Design review of a nanobody against a bacterial DUF2314 domain-containing protein

The target was a bacterial DUF2314 domain-containing protein, or possibly one domain of it: MKKKNILKFPTQNDSFPFFKEILENGYHVFSMENAKVPDYYPSKFPDYPGVDVQHLHIGDVITIRVFFRIGSSQHVRADGGYLDLEVEHIEGETVFGVILTRLPKELPLQAGDSLEIYPDEILYKSQMTEH

The starting nanobody, numbered sequentially along its chain, was: EVQLVESGGGVVQPGGSLRLSCVASRIILRRRVMAWYRQTPGNQRDWLATIFSNGNTYYADSVKGRFTVSRDNAKNTVYLQMNSLRPEDTALYYCRDEQLFYWGQGTLVTVSS

A model of the two together, with the target as the first chain:
């Protein structure tokens, strides 16, 4: 078993803190601040550049990472990917973004949904997304 | 349905090179977060490299300096250039759309004398 891969997904019944949100809410938004806490996540992640929210504008496209609850009730797992959001509104340091990324329909988030995003969850300002 | 098709696998001697390709249909890869993984029998798939929408690339320690991920937007293709190949690089190689969770079918790389 190789556990050093940065994108390797955790197994079910993990004691990792992020998995609590997976079980309770069906998803968890990756936080660079949480990644600095030992054993918060089961793997290491890239050192993403982050963004300065003061330099974001309405209409910018940002990238976050979301882990989703998947599998059966007996074998709950997490699988995650990167979502692009269009910045709709900024209030202080809180960013309200609309999901641009098409996602499998069984997931609790879909393109067009609004999310409240905090600065430590924004991995980078991404290129314009094309449909 | 979105399809990802890997190619370029084969048999190569240690120290050799191969370039893998991942061609997509029904999505434009230009702005996608794309990654390469590999899998040996009996093991989970191991992450190797990621190319982000902004062009930034990241690599697993085991392949850093030997593998390069790139994208050719005109061909709607993502590549994995693999240099200085070792027997332990023998595996089935997959590309993945990290935003839609789609996997390709895999292409086999065998590194042996």

All structures and outcomes described here were predicted by a model, and none was tested in the laboratory.

The first step was E98Q, and predicted binding went down. The binder's Glu98, in CDR3, had lain against the target's Tyr82 and shared a backbone-to-backbone hydrogen bond with it. With glutamine there, the model could not place the nanobody reliably. Glutamine is about the same size and can make the same backbone bond, so those contacts did not explain the loss, although the missing negative charge may have mattered. The starting design remained the incumbent.

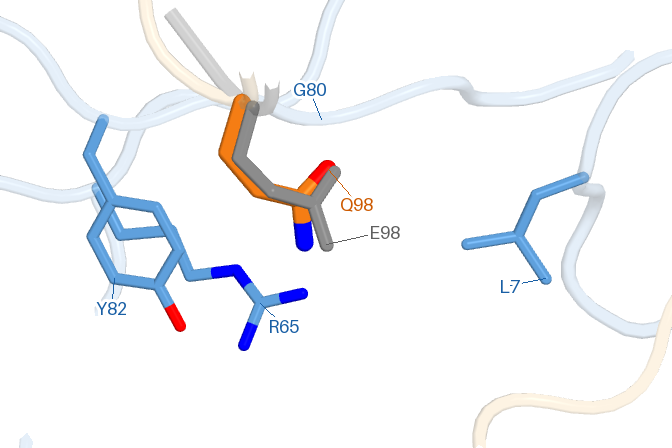
E98Q near target Arg65, Gly80 and Tyr82, with the old side chain in gray, the new one in orange and the target's residues in blue. Each close-up shows one of several predicted models, with close polar atoms joined by dashes; the text counts only contacts that most of the models share.

Relative to the incumbent, V33I+R96K improved predicted binding. In CDR1, Ile33 rested on the target's Tyr82 as valine had, with a little more hydrophobic bulk. In CDR3, Lys96 kept arginine's salt bridge to target Asp79 and added a hydrogen bond to the backbone of Gly80, though it also sat near the like charge of Arg65. The nanobody shifted, and its Glu98 formed a salt bridge with that same arginine. The richer polar network plausibly helped, but the two changes could not be credited separately. Both were carried forward.

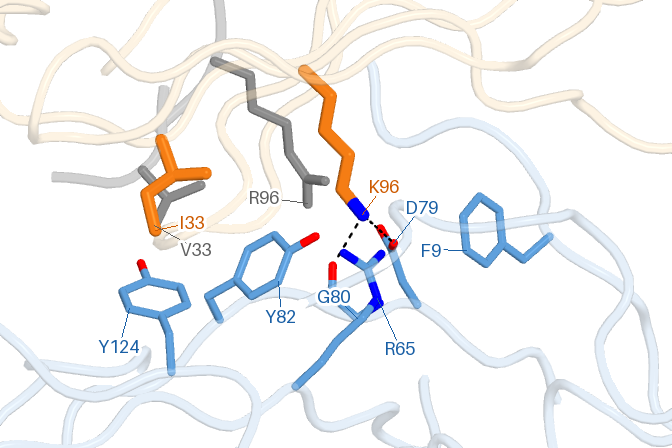
V33I+R96K with target Arg65, Asp79, Gly80 and Tyr82.

Per the model, Q99N probably enhanced recognition of the target. In the incumbent, Gln99 of CDR3 only grazed the target's Tyr82, Asp84, Thr101 and Leu103, and the shorter asparagine brushed Tyr82 alone. As the pose moved, the binder's Phe101 left target Phe68 and Gly81 and came against Asp79. Since Asn99 made no new contact, the gain may have reflected how the whole loop settled. This variant became the incumbent.

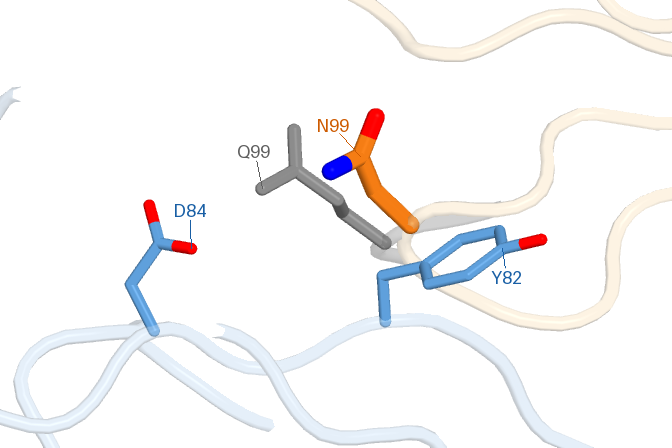
Q99N with target Tyr82 and Asp84.

With Y58F, predicted binding fell. Tyr58, in CDR2, had leaned on the target's Pro46, and phenylalanine did the same, while the binder's Phe101 regained target Phe68. The change removed only a hydroxyl group that had shown no hydrogen bond to the target, so the contacts offered no clear cause. Tyr58 stayed.

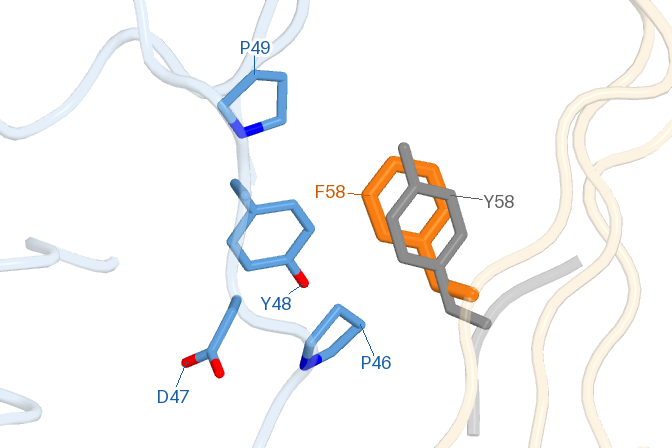
Y58F with target Pro46, Asp47, Tyr48 and Pro49.

The effect of R32N+N99Q was to reduce predicted binding relative to the incumbent. Position 32, in CDR1, had no lasting contact with the target as either residue, and the restored Gln99 lightly touched target Tyr82 and Asp84. The pose shifted, bringing the binder's Phe101 onto target Phe68, Gly81 and Leu103 and away from Asp79, while framework Gln39 lost target Phe9. This exchange of contacts did not single out either change, and neither was kept.

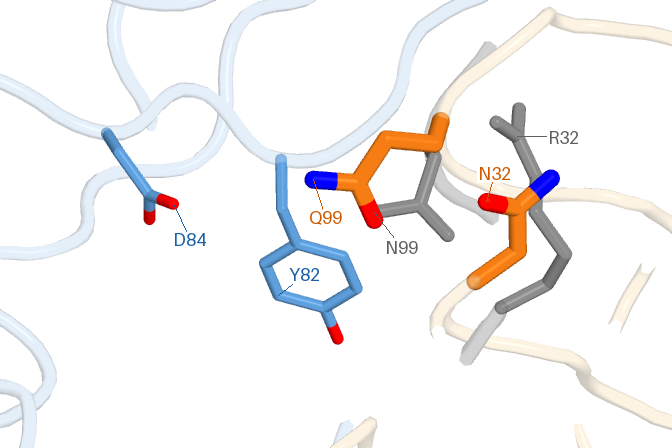
R32N+N99Q with target Tyr82 and Asp84.

According to the model, I33L+F52Y+Y58L+F101Y probably impaired recognition severely, and no dependable complex emerged. All the replaced residues had been packing against the target: Ile33 on Tyr82, Phe52 of CDR2 on Tyr82 and Tyr124, Tyr58 on Pro46, and Phe101 on Ile70, Asp79, Gly80 and Leu107. The changes reshaped the aliphatic side chain at 33, removed the ring at 58 and added hydroxyls to the other rings. Any of these could have disturbed a close fit, and the set was discarded.

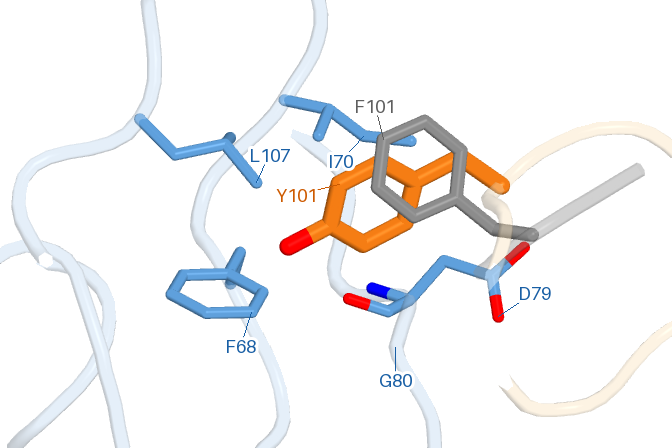
F101Y laid onto the earlier design's pose, with target Phe68, Ile70, Asp79, Gly80 and Leu107.

For R32N alone, predicted binding dropped sharply, and the nanobody's position became uncertain. Arg32 had made no persistent contact with the target, so no lost interaction accounted for this. An indirect effect on CDR1, where it adjoined Ile33, was possible but unproven. The incumbent was retained.

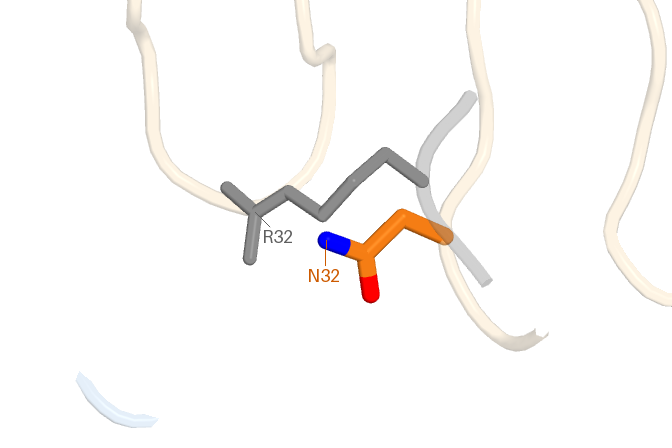
R32N, with no target residue close enough to be drawn.

Set against the incumbent, S53K+E98V greatly reduced predicted binding and left no well-defined pose. Ser53, in CDR2, had not been engaging the target steadily, and lysine added length and positive charge there. Glu98 had been pairing with target Arg65 as well as packing and backbone-bonding with Tyr82. Valine cannot form a salt bridge, which made it a reasonable suspect, but the lysine could also have contributed. Both changes were dropped.

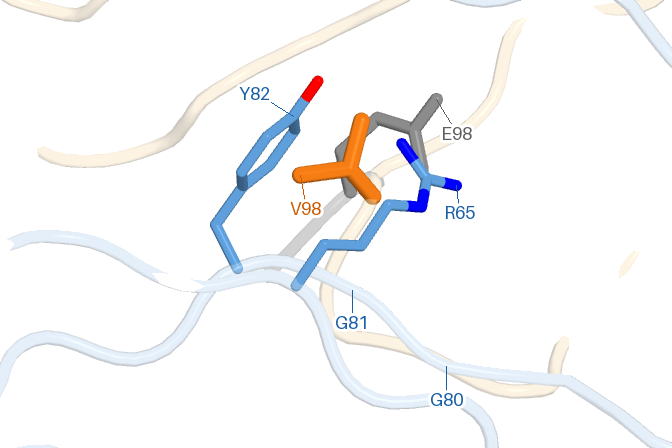
E98V laid onto the earlier design's pose, with target Arg65, Gly80, Gly81 and Tyr82.

The model indicated that I33V probably did serious harm to recognition. Ile33 had been resting on the target's Tyr82, and with one carbon fewer the nanobody no longer docked convincingly. Valine had reached the same tyrosine in the starting design, so it was not unusable in itself. The arrangement adopted since then seemed to depend on isoleucine's extra reach, and Ile33 stayed.

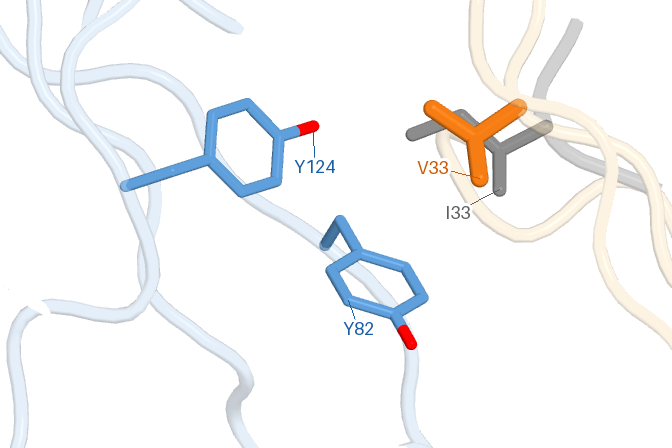
I33V with target Tyr82 and Tyr124.

With R31N+R32N+Y58G+N99Q, predicted binding rose. CDR1 positions 31 and 32 had no regular target contact before or after, Gly58 gave up tyrosine's contact with target Pro46, and Gln99 skimmed Tyr82, Asp84 and Thr101. In the shifted pose, the binder's Phe52 added target Pro46 and Tyr48 to its partners, and Phe101 traded Asp79 for Phe68. Framework Gln39 lost target Phe9, and Trp47 lost a backbone hydrogen bond to target Ser43.

Removing the ring at 58 may have let Phe52 take its place against the proline, though no variant isolated that effect. R32N+N99Q had been unfavorable as a pair, so their effect evidently depended on the accompanying changes. All four passed into the new incumbent.

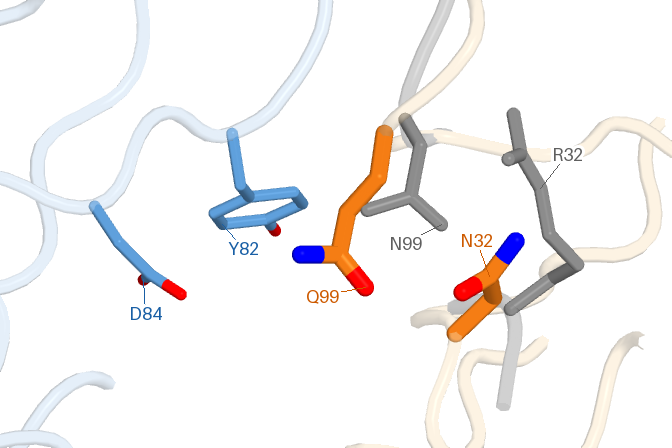
The R32N+N99Q changes with target Tyr82 and Asp84.

What I28T did to predicted binding, relative to the incumbent, was essentially nothing. Neither isoleucine nor the smaller, more polar threonine held a contact with the target from this CDR1 position, which was consistent with a site outside the interface. The change was not adopted.

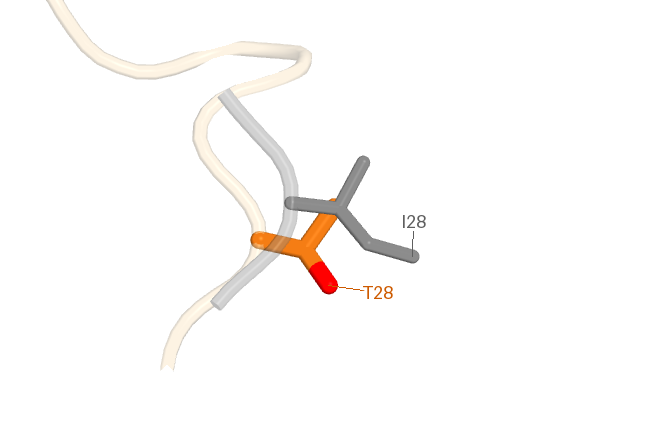
I28T, with no target residue near enough to be shown.

Per the model, E98V+L100F probably weakened recognition drastically, with no trustworthy placement of the binder. Valine again removed the charge that paired Glu98 with target Arg65, beside its contacts with Tyr82. Leu100, in CDR3, had only brushed target Arg102, and phenylalanine put a larger, rigid group there. Every replacement of Glu98 had now fared badly, which pointed toward a need for the acid without clearing Phe100. The incumbent stood.

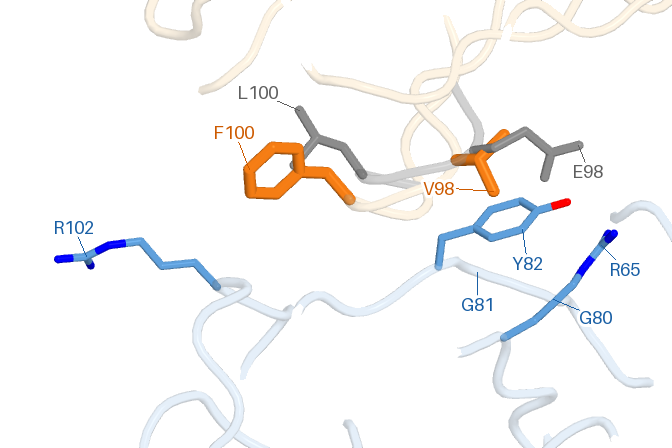
E98V+L100F with target Arg65, Gly80, Gly81, Tyr82 and Arg102.

For L100S, predicted binding went up. Serine gave up leucine's glancing contact with target Arg102 and made no stable one of its own. Elsewhere, framework Gln44 gained a hydrogen bond to the backbone of target Pro42, and the binder's Lys96 was no longer close to the positive charge of target Arg65. A small polar residue may have suited this little-buried position better than a hydrophobic one and let the loop relax. Ser100 was carried forward.

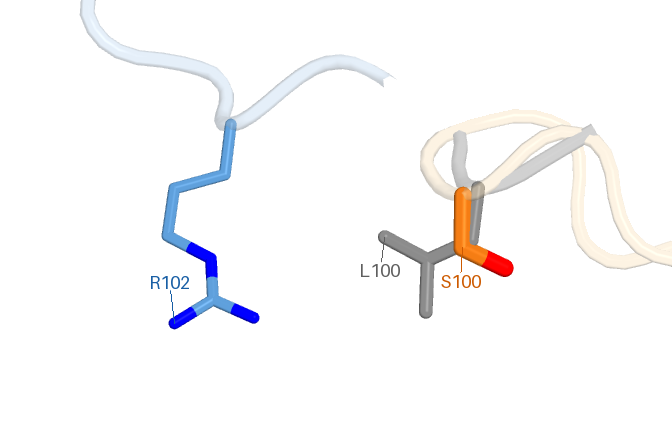
L100S with target Arg102.

Compared with the incumbent, F101Q cut predicted binding heavily, and the model settled on no clear complex. The binder's Phe101 had sat among the target's Phe68, Gly80, Gly81, Leu103 and Leu107. Glycines leave the backbone exposed for a flat ring to lie on, and the other residues offer nonpolar walls. A flexible, polar glutamine was presumably a poor match for that surface. Phe101 was kept.

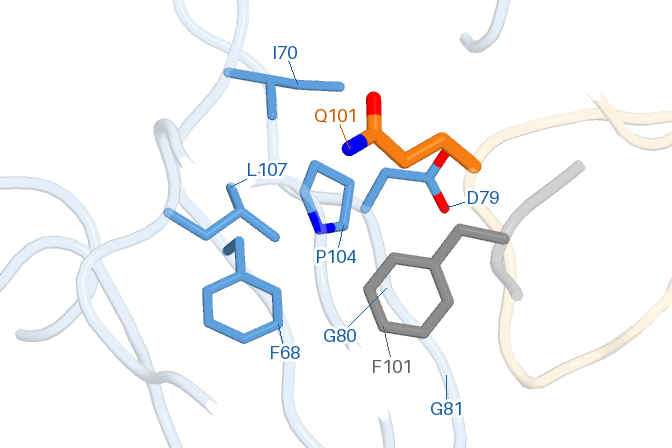
F101Q with target Phe68, Gly80, Gly81, Pro104 and Leu107.

In the model, I33L+S100N probably damaged recognition badly and gave no credible docking. Leucine moved the branch point of the side chain that had packed on target Tyr82, while asparagine enlarged a residue with no settled target contact. The known contact made position 33 the likelier cause, but this pair alone could not establish that. Neither change was taken up.

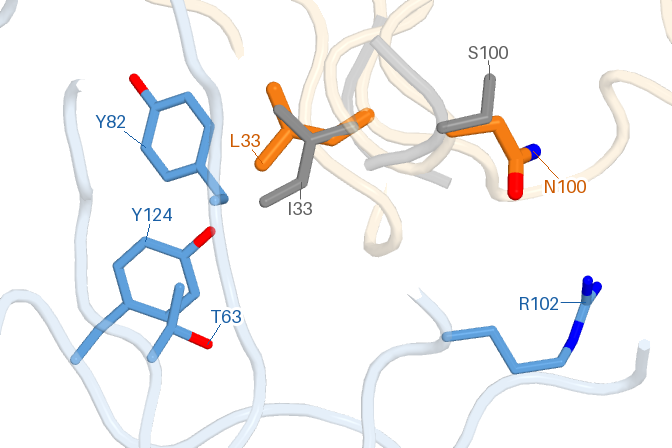
I33L+S100N with target Thr63, Tyr82, Arg102 and Tyr124.

With I33L by itself, predicted binding fell steeply, and the pose was again unresolved. Leucine was therefore enough to cause a loss like the preceding one. It matches isoleucine in size and hydrophobicity but branches farther from the backbone, so the fit against target Tyr82 appeared to depend on shape. Together with the valine result, this suggested a need for both isoleucine's branching and its length. The incumbent was unchanged.

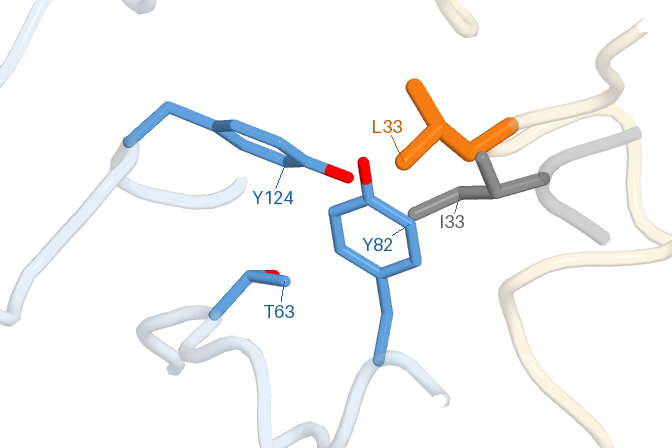
I33L with target Thr63, Tyr82 and Tyr124.

The effect of F52W+F101V, relative to the incumbent, was a large reduction in predicted binding, with no reliable bound arrangement. Phe52 had fitted against the target's Pro46, Tyr48, Tyr82 and Tyr124, where tryptophan may have been too bulky. Valine at 101 stayed nonpolar but lacked the ring that had spanned target Phe68, Gly80, Gly81, Leu103 and Leu107. With both patches altered at once, the loss could not be apportioned, and both phenylalanines were retained.

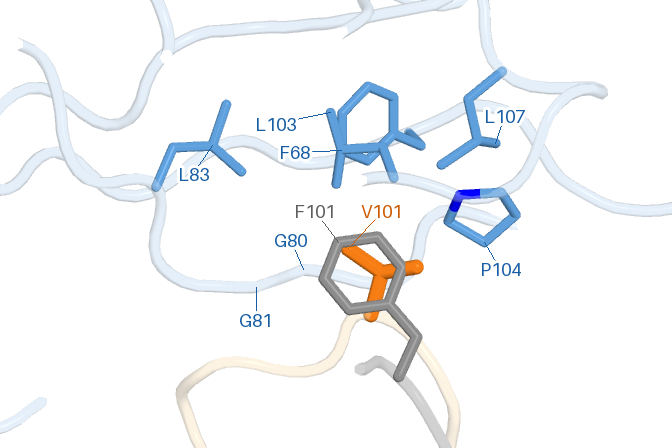
F101V with target Phe68, Gly80, Gly81, Leu103 and Leu107.

Per the model, I33H+T50F probably impaired recognition greatly, leaving the binding mode undetermined. Histidine put a polar ring where Ile33 had packed on target Tyr82. Phenylalanine put a large ring in CDR2 where Thr50 had only just reached target Pro46. Crowding was conceivable at either site, and position 33 had already proved sensitive to subtler changes, but neither was isolated here. The pair was set aside.

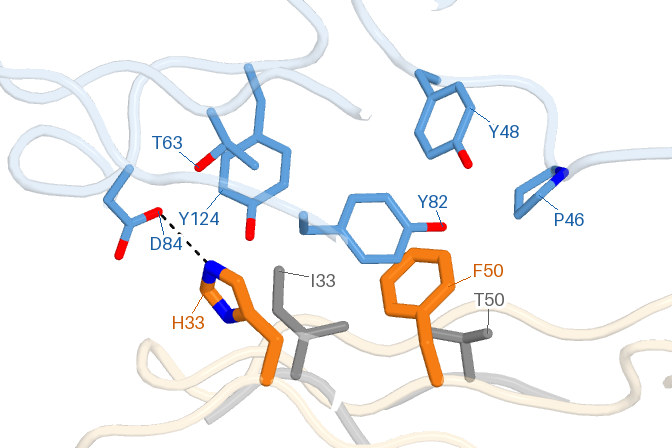
I33H+T50F with target Pro46, Tyr48, Thr63, Tyr82 and Tyr124.

The best design overall was the incumbent established by L100S. It differed from the start by R31N+R32N+V33I+Y58G+R96K+L100S, with position 99 back at glutamine. Its predicted binding was far better than that of the starting design, and its interface was modelled with confidence.

Its sequence was: EVQLVESGGGVVQPGGSLRLSCVASRIILRNNIMAWYRQTPGNQRDWLATIFSNGNTGYADSVKGRFTVSRDNAKNTVYLQMNSLRPEDTALYYCKDEQSFYWGQGTLVTVSS

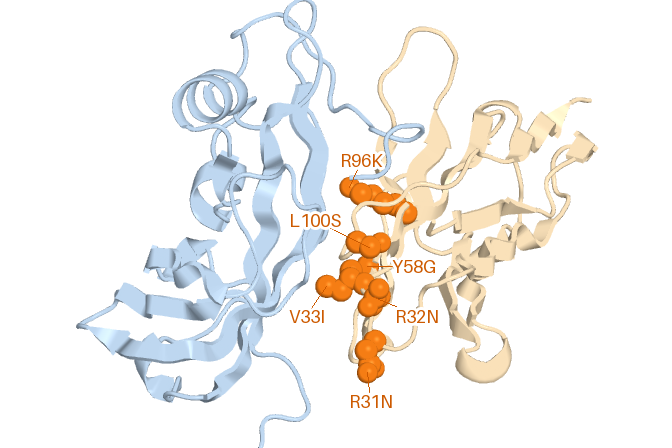
The whole final complex, with the target in pale blue, the binder in pale orange and the side chains that differ from the start as orange spheres.

The predictions favored a binder that gathered around the target's Tyr82 and covered a nonpolar patch on each side. Ile33 packed on that tyrosine, and valine and leucine were each much poorer substitutes in the improved designs. Phe101 filled the patch formed by target Phe68, Gly80, Gly81, Leu103 and Leu107. Phe52 covered target Pro46, Tyr48, Tyr82 and Tyr124, with framework Trp47 alongside on Lys44, Phe45 and Pro46. Plain aromatic rings were favored at both 52 and 101, although only 101 was changed on its own.

The predictions also favored complementary charges along the target's strands. An acid at 98 paired with target Arg65 while its backbone bonded to Tyr82, and lysine at 96 met target Asp79 and the Gly80 backbone. Hydrogen bonds completed the final interface, from the binder's Gln99 to target Asp84, Tyr37 to Arg65, Trp103 to Asp79 and Gln44 to the Pro42 backbone. Serine was preferred to leucine at 100, and glycine at 58 worked as part of a combination.

The changes to avoid, on these predictions, were neutralizing Glu98, reshaping Ile33 and replacing the ring of Phe101 with a polar side chain. Added bulk at 50, 52 or 100 appeared only in unfavorable combinations and remained suspect. Position 28 tolerated threonine, whereas the preferences at 32 and 99 seemed to depend on the rest of the design, so even residues with little or no target contact were best judged in combination.